# Mutating an antibody Fv against acyl carrier protein

The target was acyl carrier protein from Pseudomonadota: MMTVSNEAIAQAIAARFNIEESRIVPDASLEDLGFDSLSQVDLAQLLRKKLGVQISDAQLSEVATVGDVLALANGKA

The starting Fv, with VH and VL each numbered sequentially: VH: QVQLQQSGPELEKPGASVKISCKASGYTFTRYYMNWVKQSHGKSLEWIGLIIAKNGDTSYNQKFRGKATLTVDKSSSTAYMDLLSLTSEDSAVYFCARSSKYDRLLDYWGSGTPVTVSS VL: DIELTQSPAIMSASPGEKVTMTCSASSSVKYLHWYQQKSGTSPKRWIYDPSWKFSGVPGRFSGSGSGNSYSLTISSVEAEDDATYYCQQWRDNIITFGSGTKVEIK

This is the structural model for those sequences.
């Protein structure tokens, strides 16, 4: 399994969802960033396909913050 | 804006119990965990435990099992901690602090509730 | 249980000095976060494991480390840095804090 940097994950999210990169910080709420159940599915696809991260839909349903996404993406969940 | 508003200072006698509250606002209460942390007289921080706001499940530091009981009221977005059988060693400032599931960052903290147990 | 040992417990520095504090874990940790606490206030999130500074944290702060050895450096201290800094680990449903490093600015 390849480790992905926090910065690379943040940049990929910013680019994919058209969010200003400075807003993608660990304590940022996904809800406040505008994520809903559909965009979280898109997030799962981004992590799996672009970054090679093994994450289940069940795991992603439990995230609240960018930090949660970082934890899942880096196998630290 | 995320805020955690804690109940005011407590002065109690040994053997008494106290219930401390932490009212959350500015976020969806049920999406996060609420942690409680003890700080004894300007000393290090001790994690007491957490409660999952969504379902009420708890996880405790073994040191505090039987001493602390954590509960939530989802309708008022309020977390509670009961401290039982108080002794002078329980005199401290008690914080609530919010975290998410996977990184356990304590991102927002309450102002703290001082508890003084008279000897 | 994982123990976090912070060194030094207390340090004094003059404005402009470089300071470094360490946080050593008894075994590898999953996350190591840092908090700043000023006298009479609540702790405040400061550095996300191991080096990501939160909004409002001055550029002079830097974190580093992995496994069981971490450090926090202030490249040129300022009066507002007078505070106690705590490391916090998370692993196996257990959160532990270090004993803190109190930085006193002269």
């Amino acid at each position: 399994m390849m480790t992905v940097s926090n910065e690379a994950i943040a940049q990929a999210i910013a680019a994919r969802f058209n969010i200003e990169e400075s807003r993608i910080v660990p304590d940022a709420s996904l809800e406040d960033l505008g994520f809903d159940s559909l965009s979280q599915v898109d997030l799962a696809q981004l992590l799996r396909k672009k970054l090679g991260v093994q994450i289940s839909d069940a795991q992603l349903s439990e995230v609240a913050t960018v930090g949660d996404v970082l934890a899942l993406a880096n196998g630290k969940a | 804006q995320v805020q955690l508003q804690q109940s005011g200072p407590e002065l109690e006698k040994p053997g008494a119990s106290v219930k401390i509250s932490c009212k959350a606002s500015g976020y969806t209460f049920t999406r996060y965990y609420m942690n409680w942390v003890k700080q004894s007289h300007g000393k290090s921080l001790e994690w007491i435990g957490l409660i999952i706001a969504k379902n009420g499940d708890t996880s405790y530091n073994q040191k505090f099992r039987g001493k602390a009981t954590l509960t939530v009221d989802k309708s008022s977005s309020t977390a509670y901690m009961d401290l039982l059988s108080l002794t002078s060693e329980d005199s401290a400032v008690y914080f609530c602090a919010r975290s998410s599931k996977y990184d356990r960052l304590l991102d927002y903290w309450g102002s703290g509730t001082p508890v003084t147990v008279s000897s | 249980d994982i123990e976090l040992t912070q060194s030094p417990a207390i340090m004094s520095a003059s404005p402009g000095e470089k300071v470094t504090m360490t946080c050593s874990a008894s075994s590898s940790v999953k996350y190591l976060h840092w908090y700043q606490q000023k006298s009479g206030t609540s702790p405040k999130r400061w550095i996300y494991d191991p080096s990501w500074k939160f909004s409002g944290v001055p550029g002079r702060f830097s974190g580093s480390g992995s496994g069981n050895s971490y450090s926090l450096t202030i490249s040129s201290v300022e009066a507002e840095d007078d505070a106690t800094y705590y490391c916090q680990q998370w692993r196996d449903n257990i959160i532990t804090f270090g004993s803190g490093t109190k930085v006193e600015i002269k």

All structures and binding outcomes described here were predicted by computation, not measured.

## Trial 1: VL Trp52 to Ser

When VL Trp52 was mutated to Ser, predicted binding fell sharply. In CDR-L2, the tryptophan had rested against target Asn6, Val25, Pro26 and Leu70. The variant could not be placed reliably on the target, but serine was probably too small to cover this largely nonpolar patch. The starting design remained the running best.

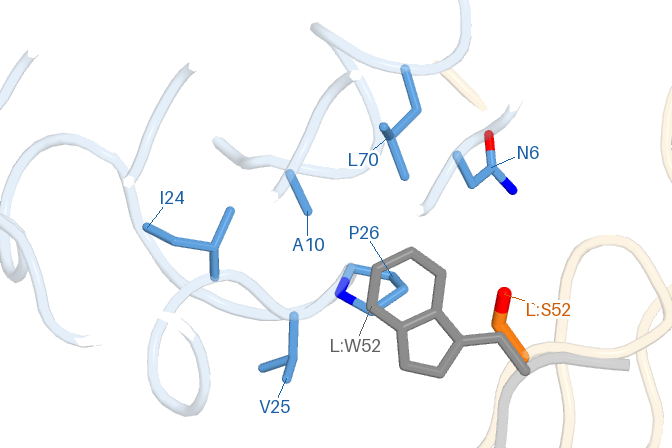
VL Trp52 to Ser, overlaid on the earlier pose near target Asn6, Val25, Pro26 and Leu70, with the old side chain gray, the new one orange and target residues blue. Each close-up shows one of several predicted models, with close polar atoms joined by dashes; the description keeps to bonds found in a majority of the models.

## Trial 2: VH Lys101 to Gly

According to the prediction, VH Lys101 to Gly made the Fv worse at holding the target. This CDR-H3 lysine had leaned on target Glu62 while its backbone hydrogen-bonded to target Asp68. No dependable pose emerged for glycine, which removed the side chain and may have loosened the loop.

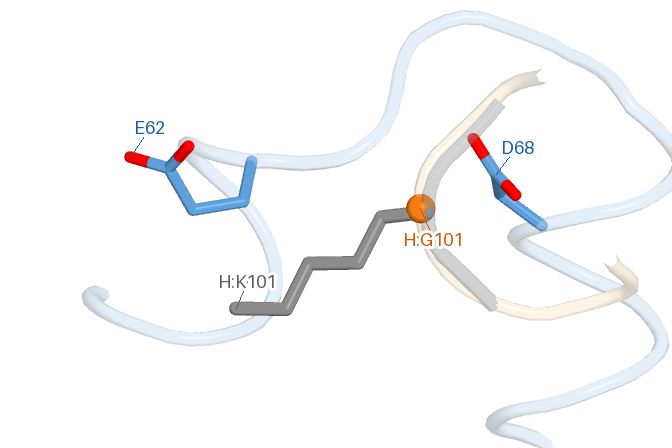
VH Lys101 to Gly beside target Glu62 and Asp68.

## Trial 3: VH Tyr102 to Pro

Introducing VH Tyr102 to Pro brought a steep decline in computed binding. The tyrosine had touched target Glu62, Asp68, Leu72 and Ala77, hydrogen-bonding to the target's Gln59 backbone and, through its own backbone, to Asp68. The variant's placement was uncertain, but proline lacks both an aromatic ring and a backbone NH, and either loss could have mattered.

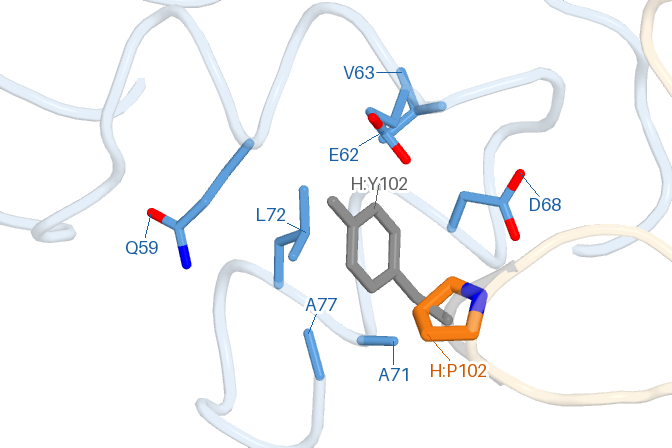
VH Tyr102 to Pro among target Gln59, Glu62, Asp68, Leu72 and Ala77.

## Trial 4: VL Phe54 to Lys

With VL Phe54 changed to Lys, predicted binding stayed about level. The CDR-L2 phenylalanine had lain against target Asp27, whereas lysine found no lasting partner, despite having the opposite charge to that aspartate. The ring's contact therefore seemed to be worth little. The mutation was not kept.

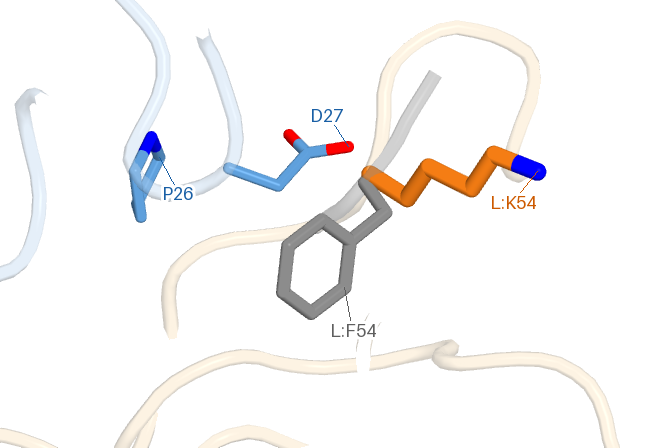
VL Phe54 to Lys beside target Pro26 and Asp27.

## Trial 5: VH Tyr102 to Arg

VH Tyr102 to Arg was predicted to leave the Fv much worse at holding the target. Arginine might have seemed a match for target Glu62 and Asp68, but the tyrosine had also covered the target's nonpolar Leu72 and Ala77. With no trustworthy pose for the variant, a poor fit to that mixed surface was only a plausible explanation.

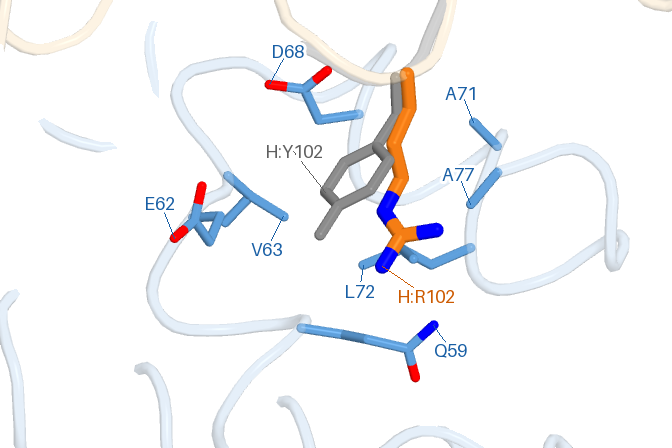
VH Tyr102 to Arg, overlaid on the earlier pose near target Glu62, Asp68, Leu72 and Ala77.

## Trial 6: VL Tyr31 to Phe

Introducing VL Tyr31 to Phe gave a large improvement in modelled binding, and the variant became the running best. Both rings sat against target Ala71 and Lys76 from CDR-L1, and VL Trp52 lost touch with target Leu70, so the contacts did not explain the gain. The tyrosine hydroxyl had made no hydrogen bond to the target, and removing it may have spared the cost of burying an unpaired polar group.

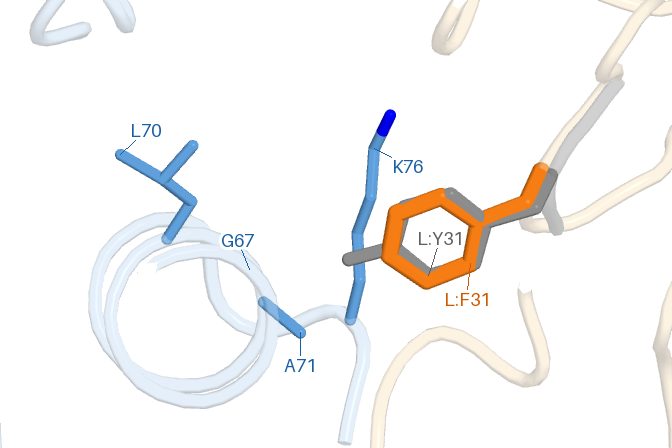
VL Tyr31 to Phe beside target Ala71 and Lys76.

## Trial 7: VH Lys101 to Gly

When VH Lys101 to Gly was repeated on the new running best, predicted binding dropped steeply. Here the lysine had formed a salt bridge with target Glu62, alongside its packing and its backbone hydrogen bond to target Asp68. Glycine only grazed Asp68, and neighbouring VH Tyr102 lost contact with target Val63, suggesting that the disturbance spread along the loop.

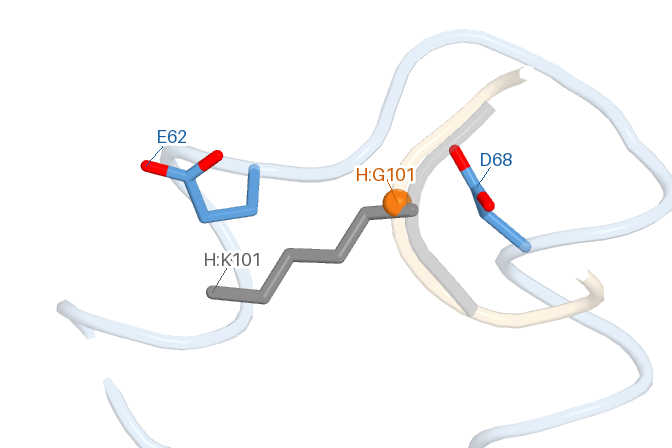
VH Lys101 to Gly near target Glu62 and Asp68.

## Trial 8: VH Tyr102 to Glu

By the prediction, VH Tyr102 to Glu greatly weakened the Fv's hold. Glutamate kept the backbone hydrogen bond to target Asp68 and still touched that residue and target Leu72, but gave up target Gln59, Glu62, Val63 and Ala77. VH Lys101 also lost its packing against Glu62 and its bond to Asp68. A negative charge was probably unwelcome so near these acidic residues.

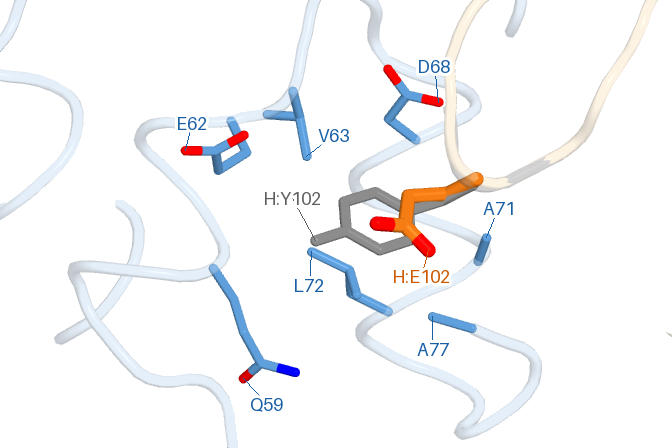
VH Tyr102 to Glu among target Gln59, Glu62, Val63, Asp68 and Leu72.

## Trial 9: VH Lys101 to Asn

Introducing VH Lys101 to Asn led to a decline in predicted binding. Asparagine preserved the backbone hydrogen bond to target Asp68, but neither the packing nor the salt bridge with target Glu62. VH Lys54 paired with Glu62 instead, while VH Ser100 lost a hydrogen bond to target Thr65. The substitute salt bridge apparently could not make up for a long, charged side chain at VH position 101.

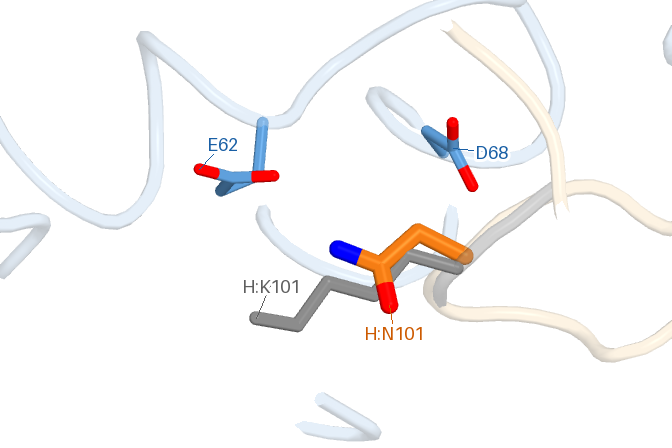
VH Lys101 to Asn beside target Glu62 and Asp68.

## Trial 10: VH Tyr102 to Leu

Once VH Tyr102 was mutated to Leu, computed binding went far down. Leucine retained target Asp68, Leu72 and Ala77, including the backbone hydrogen bond, but missed target Gln59, Glu62 and Val63. Elsewhere, VL Trp52 regained target Leu70 and VH Ser100 lost its bond to target Thr65. Nonpolar bulk alone seemed insufficient without the reach of tyrosine's ring and hydroxyl.

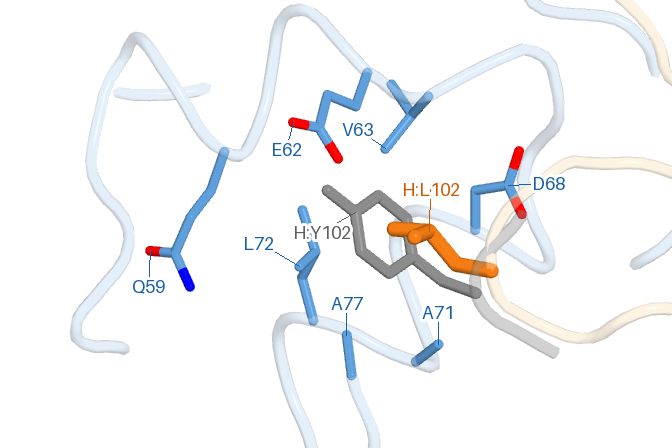
VH Tyr102 to Leu among target Gln59, Glu62, Val63, Asp68, Leu72 and Ala77.

## Trial 11: VL Tyr48 to Asn

According to the prediction, VL Tyr48 to Asn made the Fv far worse at gripping the target. This framework tyrosine had pressed against target Pro26 and Gly67 and hydrogen-bonded to the glycine's backbone. Asparagine kept only Pro26, presumably being too short to span the gap. A backbone hydrogen bond to target Asp68 also shifted from VH Lys101 to VH Asp103.

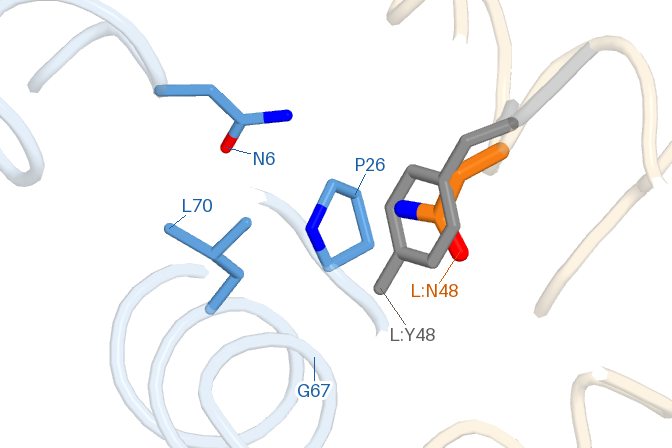
VL Tyr48 to Asn near target Pro26, Gly67 and Leu70.

## Trial 12: VL Phe54 to Leu

Introducing VL Phe54 to Leu improved predicted binding, and the mutation joined VL Phe31 in the running best. Phenylalanine had touched only target Asp27, while leucine met target Pro26 as well. A branched aliphatic side chain may have settled against the proline more comfortably than a flat, rigid ring.

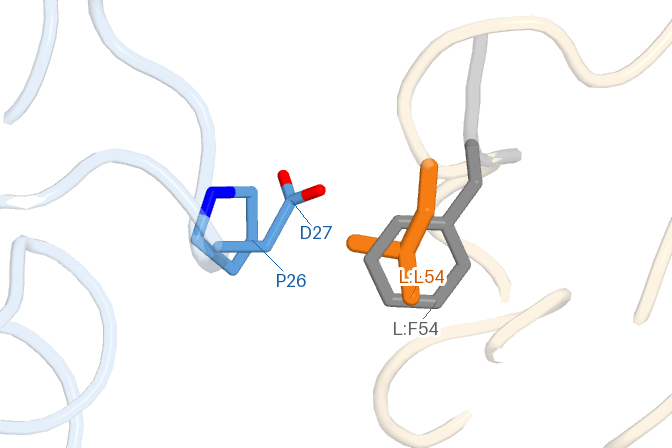
VL Phe54 to Leu beside target Pro26 and Asp27.

## Trial 13: VH Tyr33 to Ile

When VH Tyr33 was changed to Ile, modelled binding hardly moved. Neither residue at this CDR-H1 position engaged the target consistently, which probably explained the tolerance. VH Ser100 picked up packing against target Thr65 without evident benefit, and the running best kept its tyrosine.

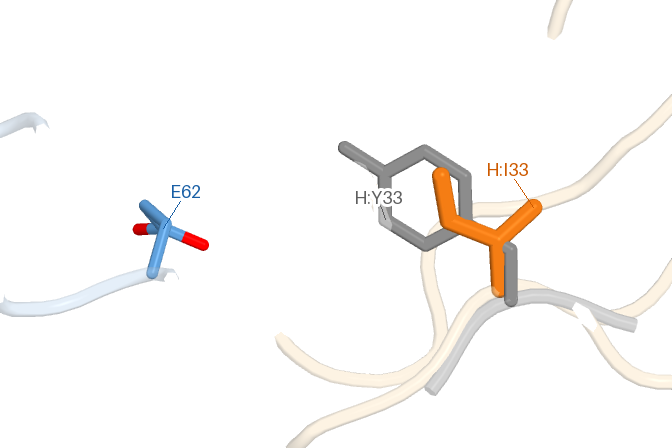
VH Tyr33 to Ile, shown with target Glu62.

## Trial 14: VL Trp52 to Val

VL Trp52 to Val was predicted to loosen the Fv's hold on the target. Valine stayed against target Pro26 but no longer reached target Asn6 or Val25. Together with the serine result, this suggested that the patch called for the breadth of tryptophan, which a small side chain could not supply even when nonpolar.

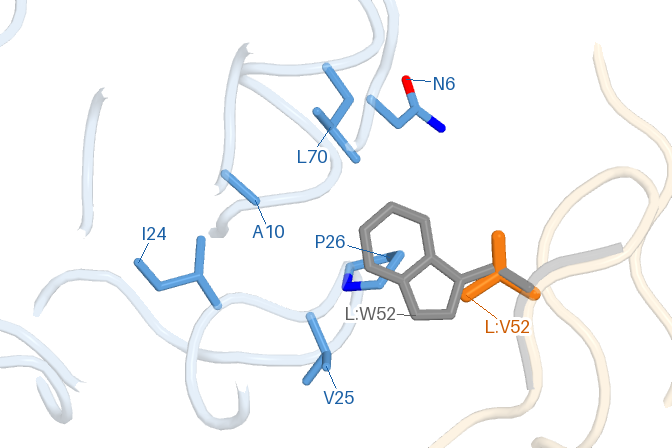
VL Trp52 to Val near target Asn6, Val25 and Pro26.

## Trial 15: VL Leu54 to Tyr

Introducing VL Leu54 to Tyr produced a large decline in computed binding. Tyrosine touched target Pro26 and Asp27, just as leucine had. VH Asp107 gained contact with target Asp27 and VL Tyr48 with target Leu70, while VH Lys101 lost its backbone hydrogen bond to target Asp68. The bulkier ring may have nudged the interface, but these contacts did not clearly account for so large a loss.

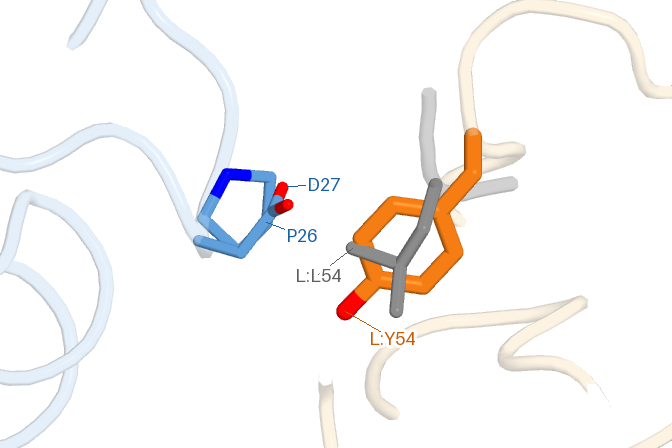
VL Leu54 to Tyr beside target Pro26 and Asp27.

## Trial 16: VH Asp103 to Ser and VL Phe31 to Val

When VH Asp103 to Ser and VL Phe31 to Val were made together, predicted binding went up, and both entered the running best. The CDR-H3 aspartate had held a negative charge close to target Asp68. Serine removed that charge, stayed against target Gly67 and made a backbone hydrogen bond to Asp68, while VH Lys101 lost its own.

In CDR-L1, valine kept target Lys76 but let go of target Ala71. VL Lys30 lost its backbone hydrogen bond to Lys76, and VL Tyr48 gained contact with target Leu70. Relief of charge repulsion was a plausible reason for the gain, but neither mutation was tried alone, so neither could be credited.

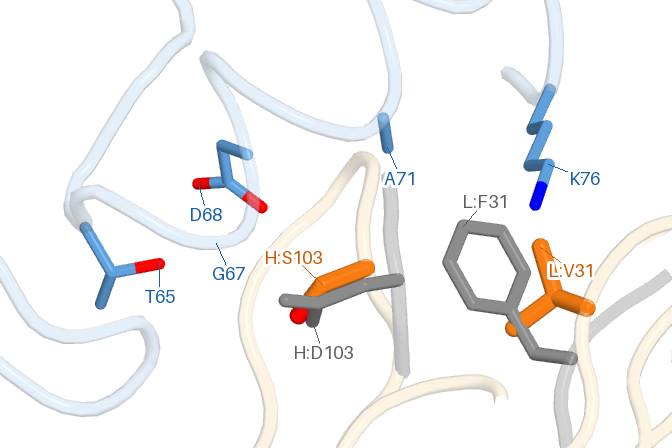
VH Asp103 to Ser and VL Phe31 to Val near target Gly67, Asp68, Ala71 and Lys76.

## Trial 17: VL Leu54 to Phe

By the prediction, reverting VL Leu54 to Phe made the Fv worse at holding the target, so leucine stayed. Both side chains touched target Pro26 and Asp27 this time. Merely reaching the proline therefore could not explain leucine's advantage, which more likely lay in its shape.

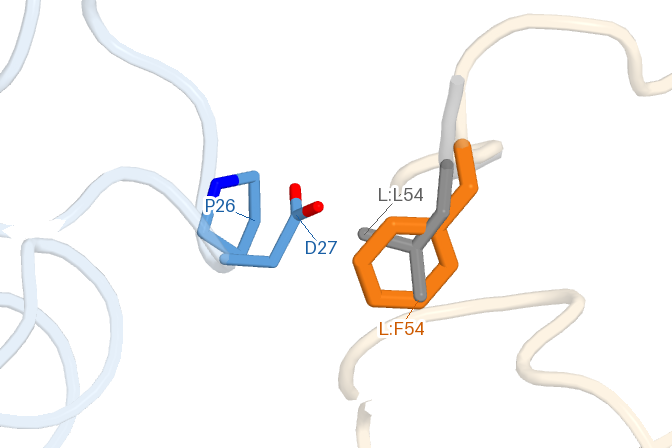
VL Leu54 to Phe beside target Pro26 and Asp27.

## The best design and what the predictions favored

The best design overall came from trial 16: VH: QVQLQQSGPELEKPGASVKISCKASGYTFTRYYMNWVKQSHGKSLEWIGLIIAKNGDTSYNQKFRGKATLTVDKSSSTAYMDLLSLTSEDSAVYFCARSSKYSRLLDYWGSGTPVTVSS VL: DIELTQSPAIMSASPGEKVTMTCSASSSVKVLHWYQQKSGTSPKRWIYDPSWKLSGVPGRFSGSGSGNSYSLTISSVEAEDDATYYCQQWRDNIITFGSGTKVEIK

It differed from the start by VH Asp103 to Ser, VL Tyr31 to Val and VL Phe54 to Leu. Its predicted binding was far better than that of the starting Fv, and its interface was modelled with confidence.

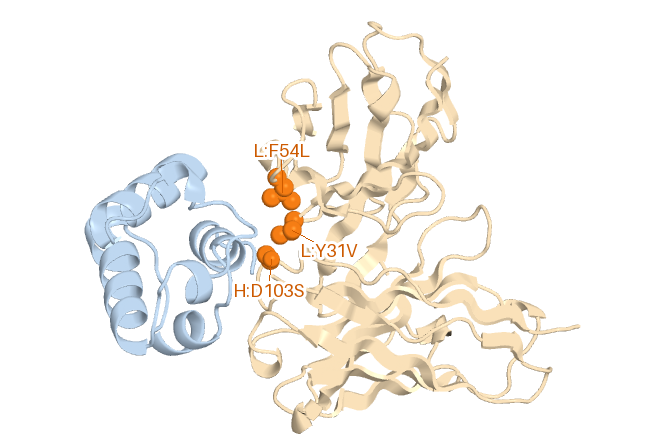
The final complex, with the target pale blue, the Fv pale orange and the side chains that differ from the start as orange spheres.

The predictions favored large aromatic side chains at VH Tyr102, between target Glu62 and Leu72; at VL Trp52, over target Asn6, Val25 and Pro26; and at VL Tyr48, spanning target Pro26 and Gly67. They also favored the long, positively charged VH Lys101 beside target Glu62. Every replacement tried at these positions lowered predicted binding. Salt bridges from VL Arg45 to target Asp27 and from VL Asp49 to target Lys76 persisted, although their worth was never tested.

Elsewhere, the predictions preferred leucine to an aromatic ring at VL position 54, and a nonpolar side chain without a hydroxyl at VL position 31. A small, neutral residue at VH position 103 was favored in combination with VL Val31. The changes they argued against were shrinking the aromatic anchors, putting glycine at VH position 101 or proline or arginine at VH position 102, and, probably, placing negative charge near target Glu62 and Asp68.